# Antibody variants against a SocA-like Panacea domain protein

The target is a bacterial antitoxin SocA-like Panacea domain-containing protein. The site spans a helical stretch and neighbouring loops, and the binder is an antibody Fv with a heavy chain (HC) and a light chain (LC).

Target sequence: MQDGDLVSPLKMQKLVYYGYVWTLVKNKKRLFNEKIEAWPSGPVIPSLYRELKGYGSAPIDESFLSVKNEQELETLFSKFPKEFKTTLDEVYENYMTKTAFELVTLTHSEKPWLEARDGLPATQTSNNAISDDAIIKQYGGQT

Starting design: VH: QVQLVQSGAEVKKPGSSVKVSCKASGGNFNDYVIHWVRQAPGQGLEWIGRILVSRSVTNYNQKFKGRATITADKSTSTAYMELSSLRSEDTAVYYCARRLPKEDPGLDYWGQGTLVTVSS VL: QIQLTQSPSSLSASVGDRVTITCSASSSVPDIYWYQQKPGKAPKAWIYYNSKLQSGVPSRFSGSGSGTDYTLTISSLQPEDFATYYCQQDDMYGSTFGGGTKVEIK

Numbering is sequential along each chain and follows no antibody scheme. Binder residues are marked HC or LC, and all others belong to the target. Each trial is compared with the parent, the best design up to that point. All structures and outcomes are computed predictions, and real binding may differ.

## Trial 1: HC 104 and LC 90

Tyrosine goes in place of HC Asp104 and glutamate in place of LC Asp90. Both aspartates form salt bridges with target Lys53. The variant comes out far behind in the prediction, with no reliable pose. Disturbed charge pairing around the lysine is a plausible cause.

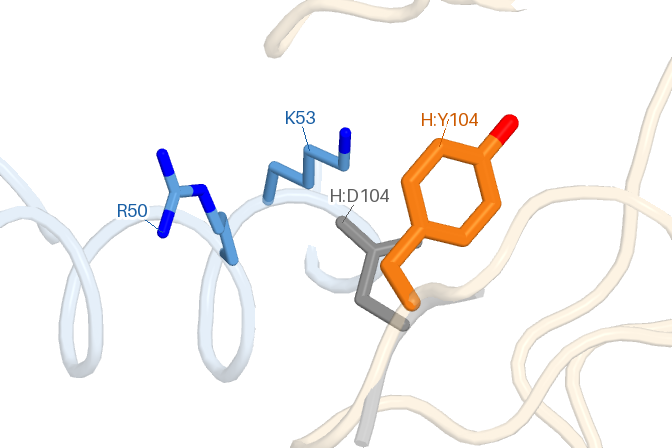
Tyrosine (orange) in place of HC Asp104 (gray), overlaid on the parent's pose with target Arg50 and Lys53 (blue). Here and below, any dashes link polar atoms that lie close in one sampled model; the text goes by what most predictions agree on, which may be fewer bonds.

## Trial 2: HC 104 and LC 49

Tyrosine in place of HC Asp104 now accompanies aspartate in place of LC Tyr49, which rests against target Arg50. The pair is expected to hurt greatly. The binder cannot be placed with confidence, suggesting that an acid near Arg50 does not make up for removing one beside Lys53.

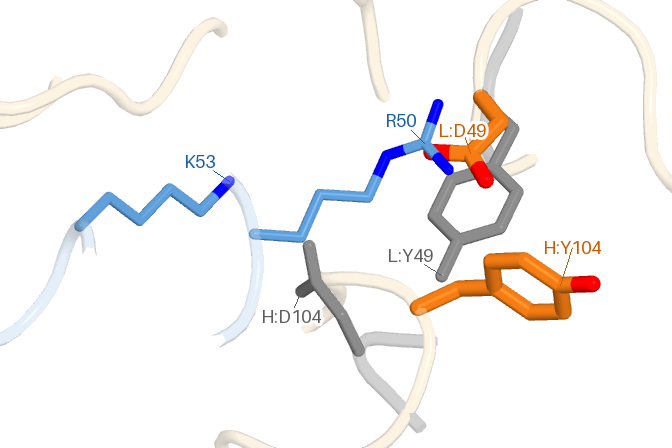
Tyrosine at HC 104 and aspartate at LC 49, overlaid near target Arg50 and Lys53.

## Trial 3: HC 55 and HC 57

This trial puts tryptophan in place of HC Arg55 and tyrosine in place of HC Val57. Both original residues contact target Tyr55 and Lys68, and the arginine also pairs with Glu72. The prediction puts the variant far behind, without a settled pose. Two large rings may crowd this part of CDR-H2.

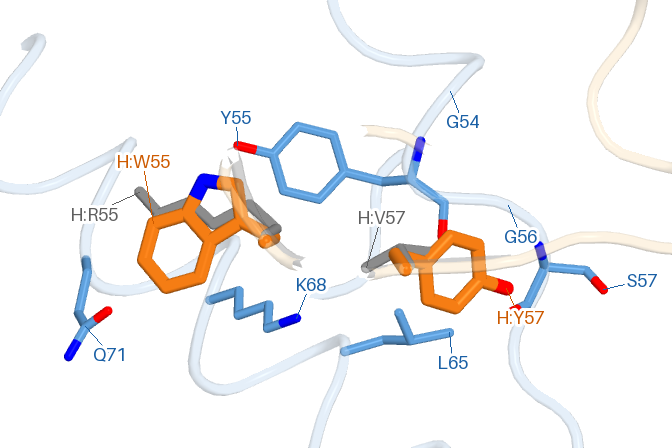
Tryptophan at HC 55 and tyrosine at HC 57, overlaid near target Tyr55 and Lys68.

## Trial 4: LC 29 and LC 90

Serine goes in place of LC Val29, which grazes target Thr125, and tyrosine in place of LC Asp90, a partner of Lys53. These mutations are expected to hurt severely. No dependable pose emerges, perhaps because a bulky neutral ring cannot balance the lysine's charge.

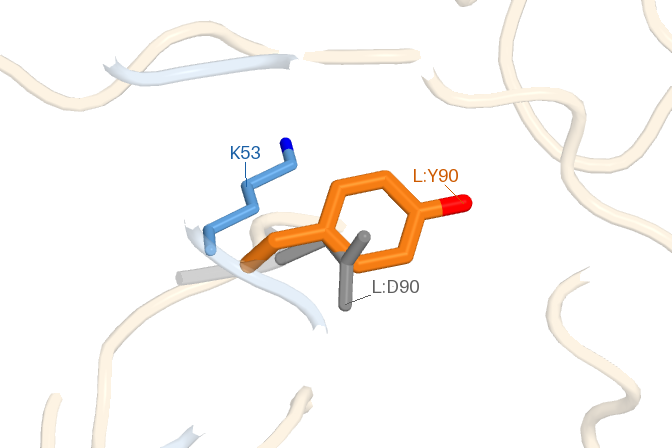
Tyrosine at LC 90, overlaid near target Lys53.

## Trial 5: HC 52 and HC 55

The mutations are tyrosine in place of HC Leu52, which lies against target Gly54 and Tyr55, and valine in place of HC Arg55, the partner of Glu72. The variant falls far behind in the prediction, and its placement is uncertain. Added bulk at HC 52 or lost side-chain hydrogen bonding at HC 55 could be responsible.

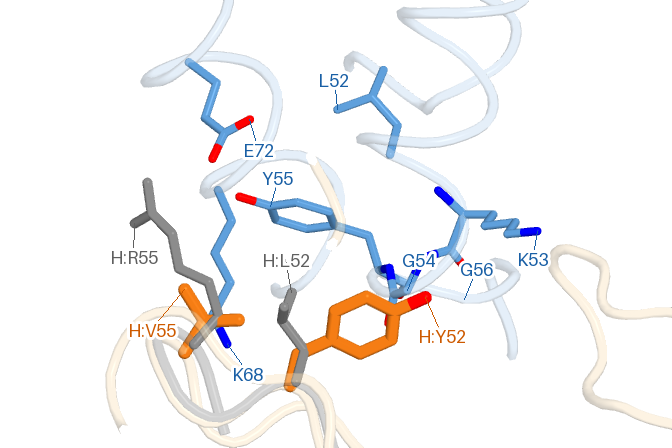
Tyrosine at HC 52 and valine at HC 55, overlaid near target Gly54, Tyr55 and Glu72.

## Trial 6: HC 55 and LC 90

Leucine in place of HC Arg55 and glycine in place of LC Asp90 alter the partners of target Glu72 and Lys53, respectively. Together they are expected to hurt greatly, and the pose is unresolved. Removing polar side chains from both patches probably leaves too little to orient the binder.

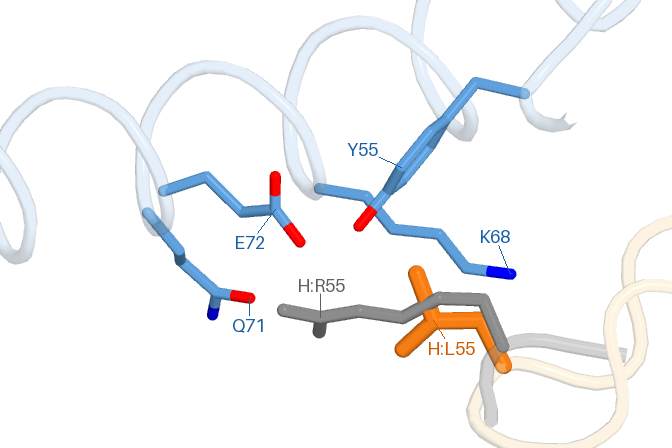
Leucine at HC 55, overlaid near target Tyr55, Lys68 and Glu72.

## Trial 7: HC 101 and LC 91

Arginine goes in place of HC Pro101, which touches target Glu51, and tryptophan in place of LC Asp91, which brushes target Tyr49 and Lys53. This design comes out far behind in the prediction. Without a reliable pose, the contacts offer no explanation.

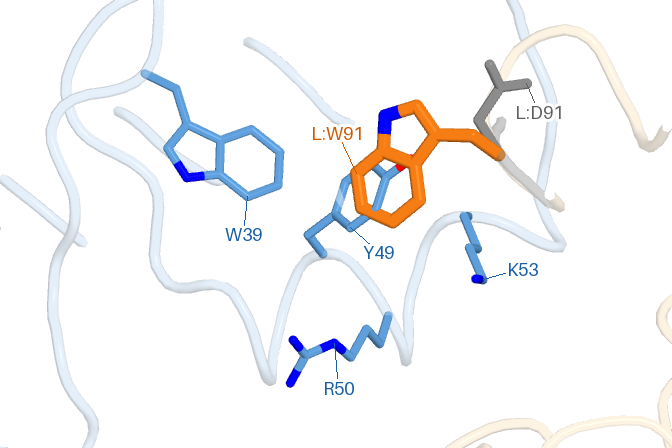
Tryptophan at LC 91, overlaid near target Trp39, Tyr49 and Lys53.

## Trial 8: HC 55 and HC 105

Histidine goes in place of HC Arg55, which contacts target Tyr55, Lys68 and Glu72, and leucine in place of HC Pro105, which has no consistent contact. The variant comes out ahead in the prediction and becomes the parent, carrying both mutations.

The histidine still packs against and hydrogen-bonds to target Tyr55, but exchanges Lys68 and Glu72 for a hydrogen bond to Asp61. HC Leu105 makes no lasting contact, while HC Lys102 now meets Glu51. The Asp61 bond may explain the gain, although an effect of the leucine on CDR-H3 shape cannot be excluded.

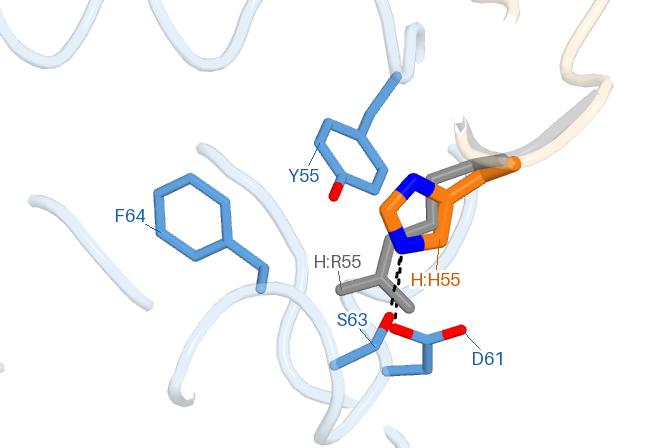
Histidine at HC 55 with target Tyr55, Asp61 and Ser63, the earlier binder superimposed.

## Trial 9: HC 55 and LC 30

Arginine returns in place of HC His55, which bonds to target Tyr55 and Asp61. Methionine goes in place of LC Pro30, which sits against target Trp39 and Tyr49. The combination is expected to hurt.

The arginine regains Glu72 but loses its hydrogen bonds to Tyr55 and Asp61, and it lies near the positive Lys68. The methionine touches Trp39 and Thr125, and LC Ser28 leaves Gln124. Lost bonds and charge repulsion probably contribute.

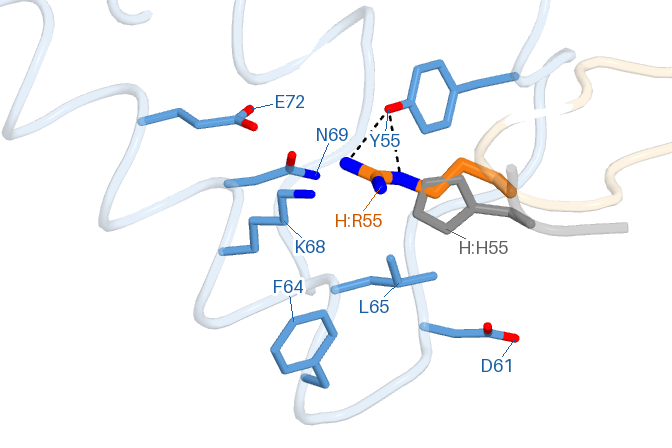
Arginine at HC 55 with target Tyr55, Asp61, Lys68 and Glu72.

## Trial 10: HC 31 and HC 33

This trial puts asparagine in place of HC Asp31 and leucine in place of HC Val33, neither of which steadily contacts the target. In the prediction, it comes out behind. The leucine reaches target Gly54 while HC Leu52 loses that contact. HC Asp104 also parts from Lys53, and LC Ser28 from Gln124, so the larger side chain may shift the interface.

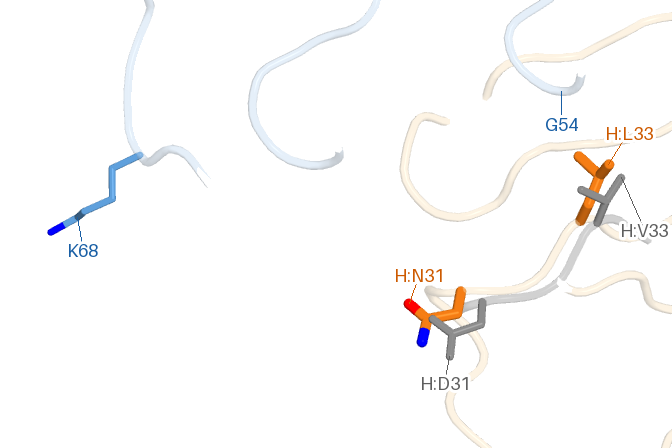
Asparagine at HC 31 and leucine at HC 33 with target Gly54 and Lys68.

## Trial 11: HC 55 and LC 49

Tyrosine goes in place of HC His55, the partner of target Tyr55 and Asp61, and arginine in place of LC Tyr49, which rests on target Arg50. These mutations are expected to hurt.

The new tyrosine packs against target Tyr55, Phe64, Leu65 and Lys68 without the histidine's hydrogen bonds. The new arginine brings a like charge to target Arg50, and HC Asp104 switches from Lys53 to Arg50. Broader packing apparently does not offset the disrupted polar contacts.

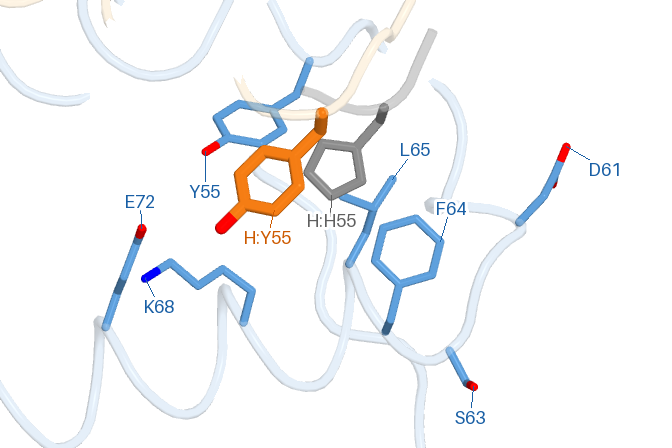
Tyrosine at HC 55 with target Tyr55, Phe64, Leu65 and Lys68.

## Trial 12: HC 55 and HC 101

Arginine in place of HC His55, the Asp61 partner, is paired with glutamate in place of HC Pro101, which touches target Glu51. The prediction places this variant behind the parent. The arginine trades Asp61 for Glu72 and approaches Lys68, while the glutamate sits near Glu51, so both probably meet repulsion. HC Arg99 also loses its bond to the backbone of target Arg50.

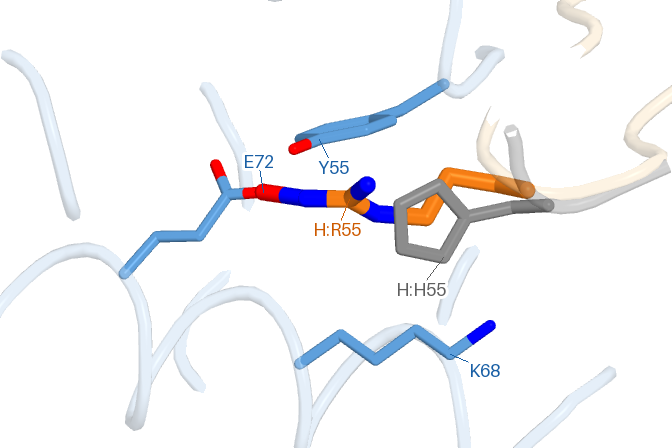
Arginine at HC 55 with target Tyr55, Lys68 and Glu72, the earlier binder superimposed.

## Trial 13: HC 104 and LC 30

Asparagine goes in place of HC Asp104, which touches target Arg50 and pairs with Lys53, and valine in place of LC Pro30, which lies on target Trp39 and Tyr49. The pair is expected to hurt greatly and yields no trustworthy pose. Asparagine keeps roughly the shape of aspartate, so lost charge is a likely cause, though the valine may contribute.

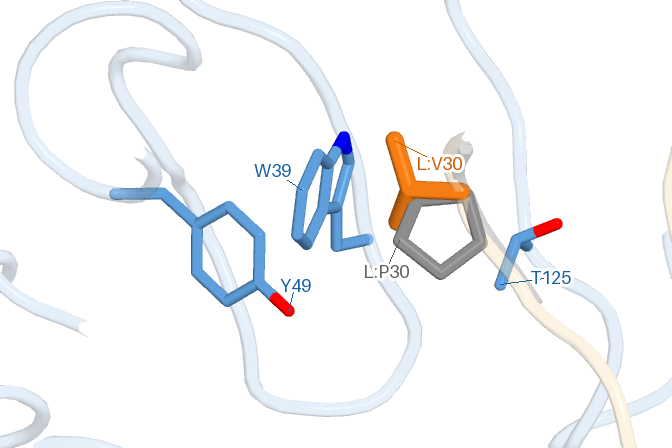
Valine at LC 30, overlaid near target Trp39, Tyr49 and Thr125.

## Trial 14: HC 52 and LC 91

Aspartate goes in place of HC Leu52, which covers target Gly54 and Tyr55, and glycine in place of LC Asp91, which grazes target Tyr49 and Lys53. The variant comes out about level in the prediction, and the parent is retained. Both positions keep their contacts, although LC Met92 slips off Lys53. Neither original side chain appears essential.

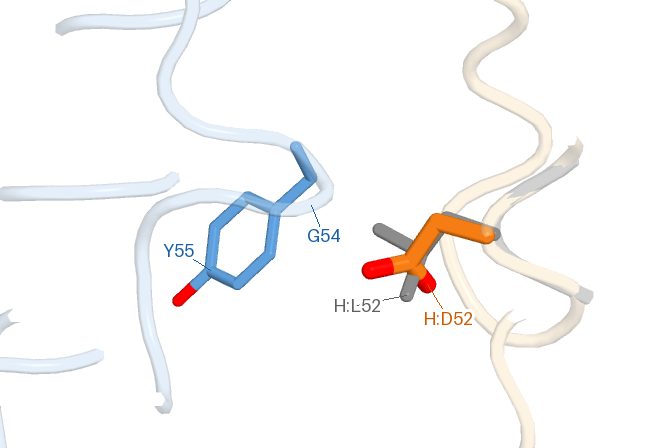
Aspartate at HC 52 with target Gly54 and Tyr55, the earlier binder superimposed.

## Trial 15: HC 55 and LC 31

Serine goes in place of HC His55, which bonds to target Tyr55 and Asp61, and glutamate in place of LC Asp31, which pairs with target Arg50. The mutations are expected to help, and both pass into the new parent.

The serine keeps the histidine's hydrogen bonds and also reaches target Ser63. The glutamate preserves the salt bridge, and LC Tyr49 gains a hydrogen bond to target Arg50. However, HC Lys102 leaves Glu51 and LC Tyr33 loses its bond to Lys53. A small hydroxyl may fit the polar patch more closely, but the longer acid could share the credit.

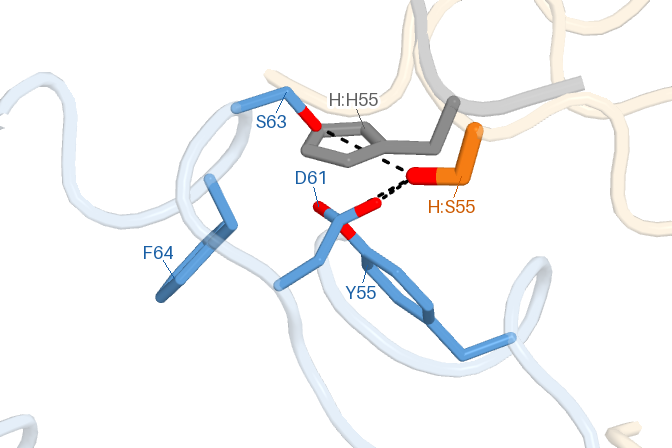
Serine at HC 55 with target Tyr55, Asp61 and Ser63.

## Trial 16: HC 99 and LC 50

Tyrosine goes in place of HC Arg99, which bonds to the backbone of target Arg50 and lies against Lys53 despite their like charges. Glycine goes in place of LC Asn50, which skims Asn127. The variant comes out far behind in the prediction.

The tyrosine still touches Lys53 but lacks the backbone bond, and the glycine makes no regular contact. HC Asp104 gains a salt bridge to target Arg50, yet HC Ser55 loses its hydrogen bonds. The arginine may therefore help align the wider interface.

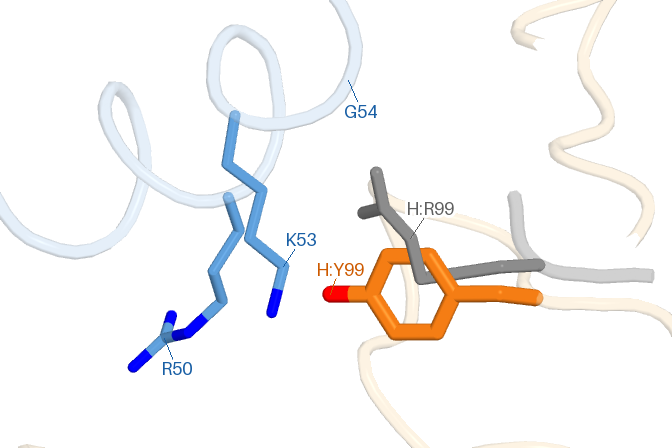
Tyrosine at HC 99 with target Arg50, Lys53 and Gly54.

## Trial 17: HC 55 and LC 29

Methionine goes in place of HC Ser55, which bonds to target Tyr55, Asp61 and Ser63, and asparagine in place of LC Val29, whose backbone bonds to Thr125. This is expected to hurt severely, and the pose becomes uncertain. One likely reason is that methionine cannot reproduce the serine's hydrogen bonds.

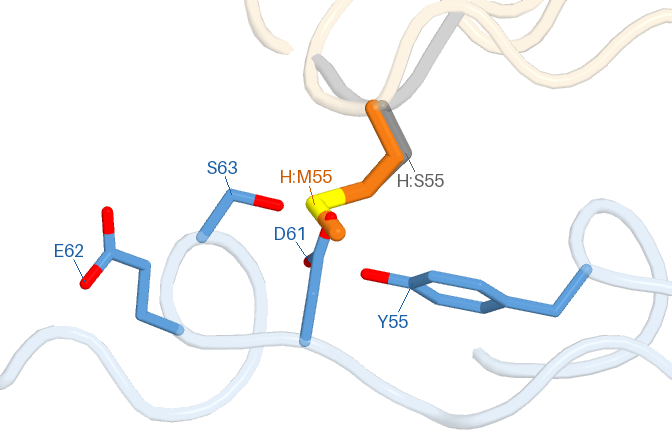
Methionine at HC 55, overlaid near target Tyr55, Asp61 and Ser63.

## The resulting design and what the predictions favor

The trial 15 variant ranks best, far ahead of the start in the prediction, with an interface modelled at moderate confidence. It carries serine in place of HC Arg55, leucine in place of HC Pro105 and glutamate in place of LC Asp31.

Final design: VH: QVQLVQSGAEVKKPGSSVKVSCKASGGNFNDYVIHWVRQAPGQGLEWIGRILVSSSVTNYNQKFKGRATITADKSTSTAYMELSSLRSEDTAVYYCARRLPKEDLGLDYWGQGTLVTVSS VL: QIQLTQSPSSLSASVGDRVTITCSASSSVPEIYWYQQKPGKAPKAWIYYNSKLQSGVPSRFSGSGSGTDYTLTISSLQPEDFATYYCQQDDMYGSTFGGGTKVEIK

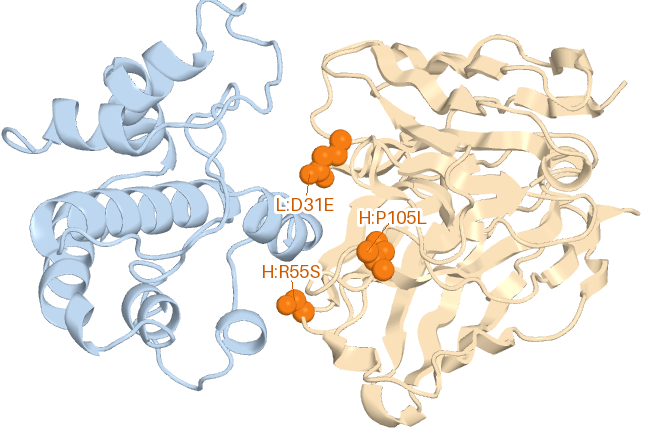
The final complex, with the target pale blue, the binder pale orange and side chains that differ from the start as orange spheres.

Because every trial pairs mutations, preferences at single positions remain inferences. The predictions favor aspartates at HC 104 and LC 90 around target Lys53. For target Arg50, they favor an acid at LC 31, tyrosine at LC 49 and a backbone-bonding arginine at HC 99. At HC 55, they prefer a compact polar side chain that hydrogen-bonds to target Tyr55, Asp61 and Ser63. Prolines at LC 30 and HC 101 supply packing against Trp39 and Glu51, respectively.

HC 52 appears to tolerate aspartate and LC 91 glycine, whereas variants with large aromatics there fall behind. The predictions also disfavor removing the acids around target Lys53, placing hydrophobic or bulky residues at HC 55, and introducing like charges beside target Arg50, Glu51 or Lys68.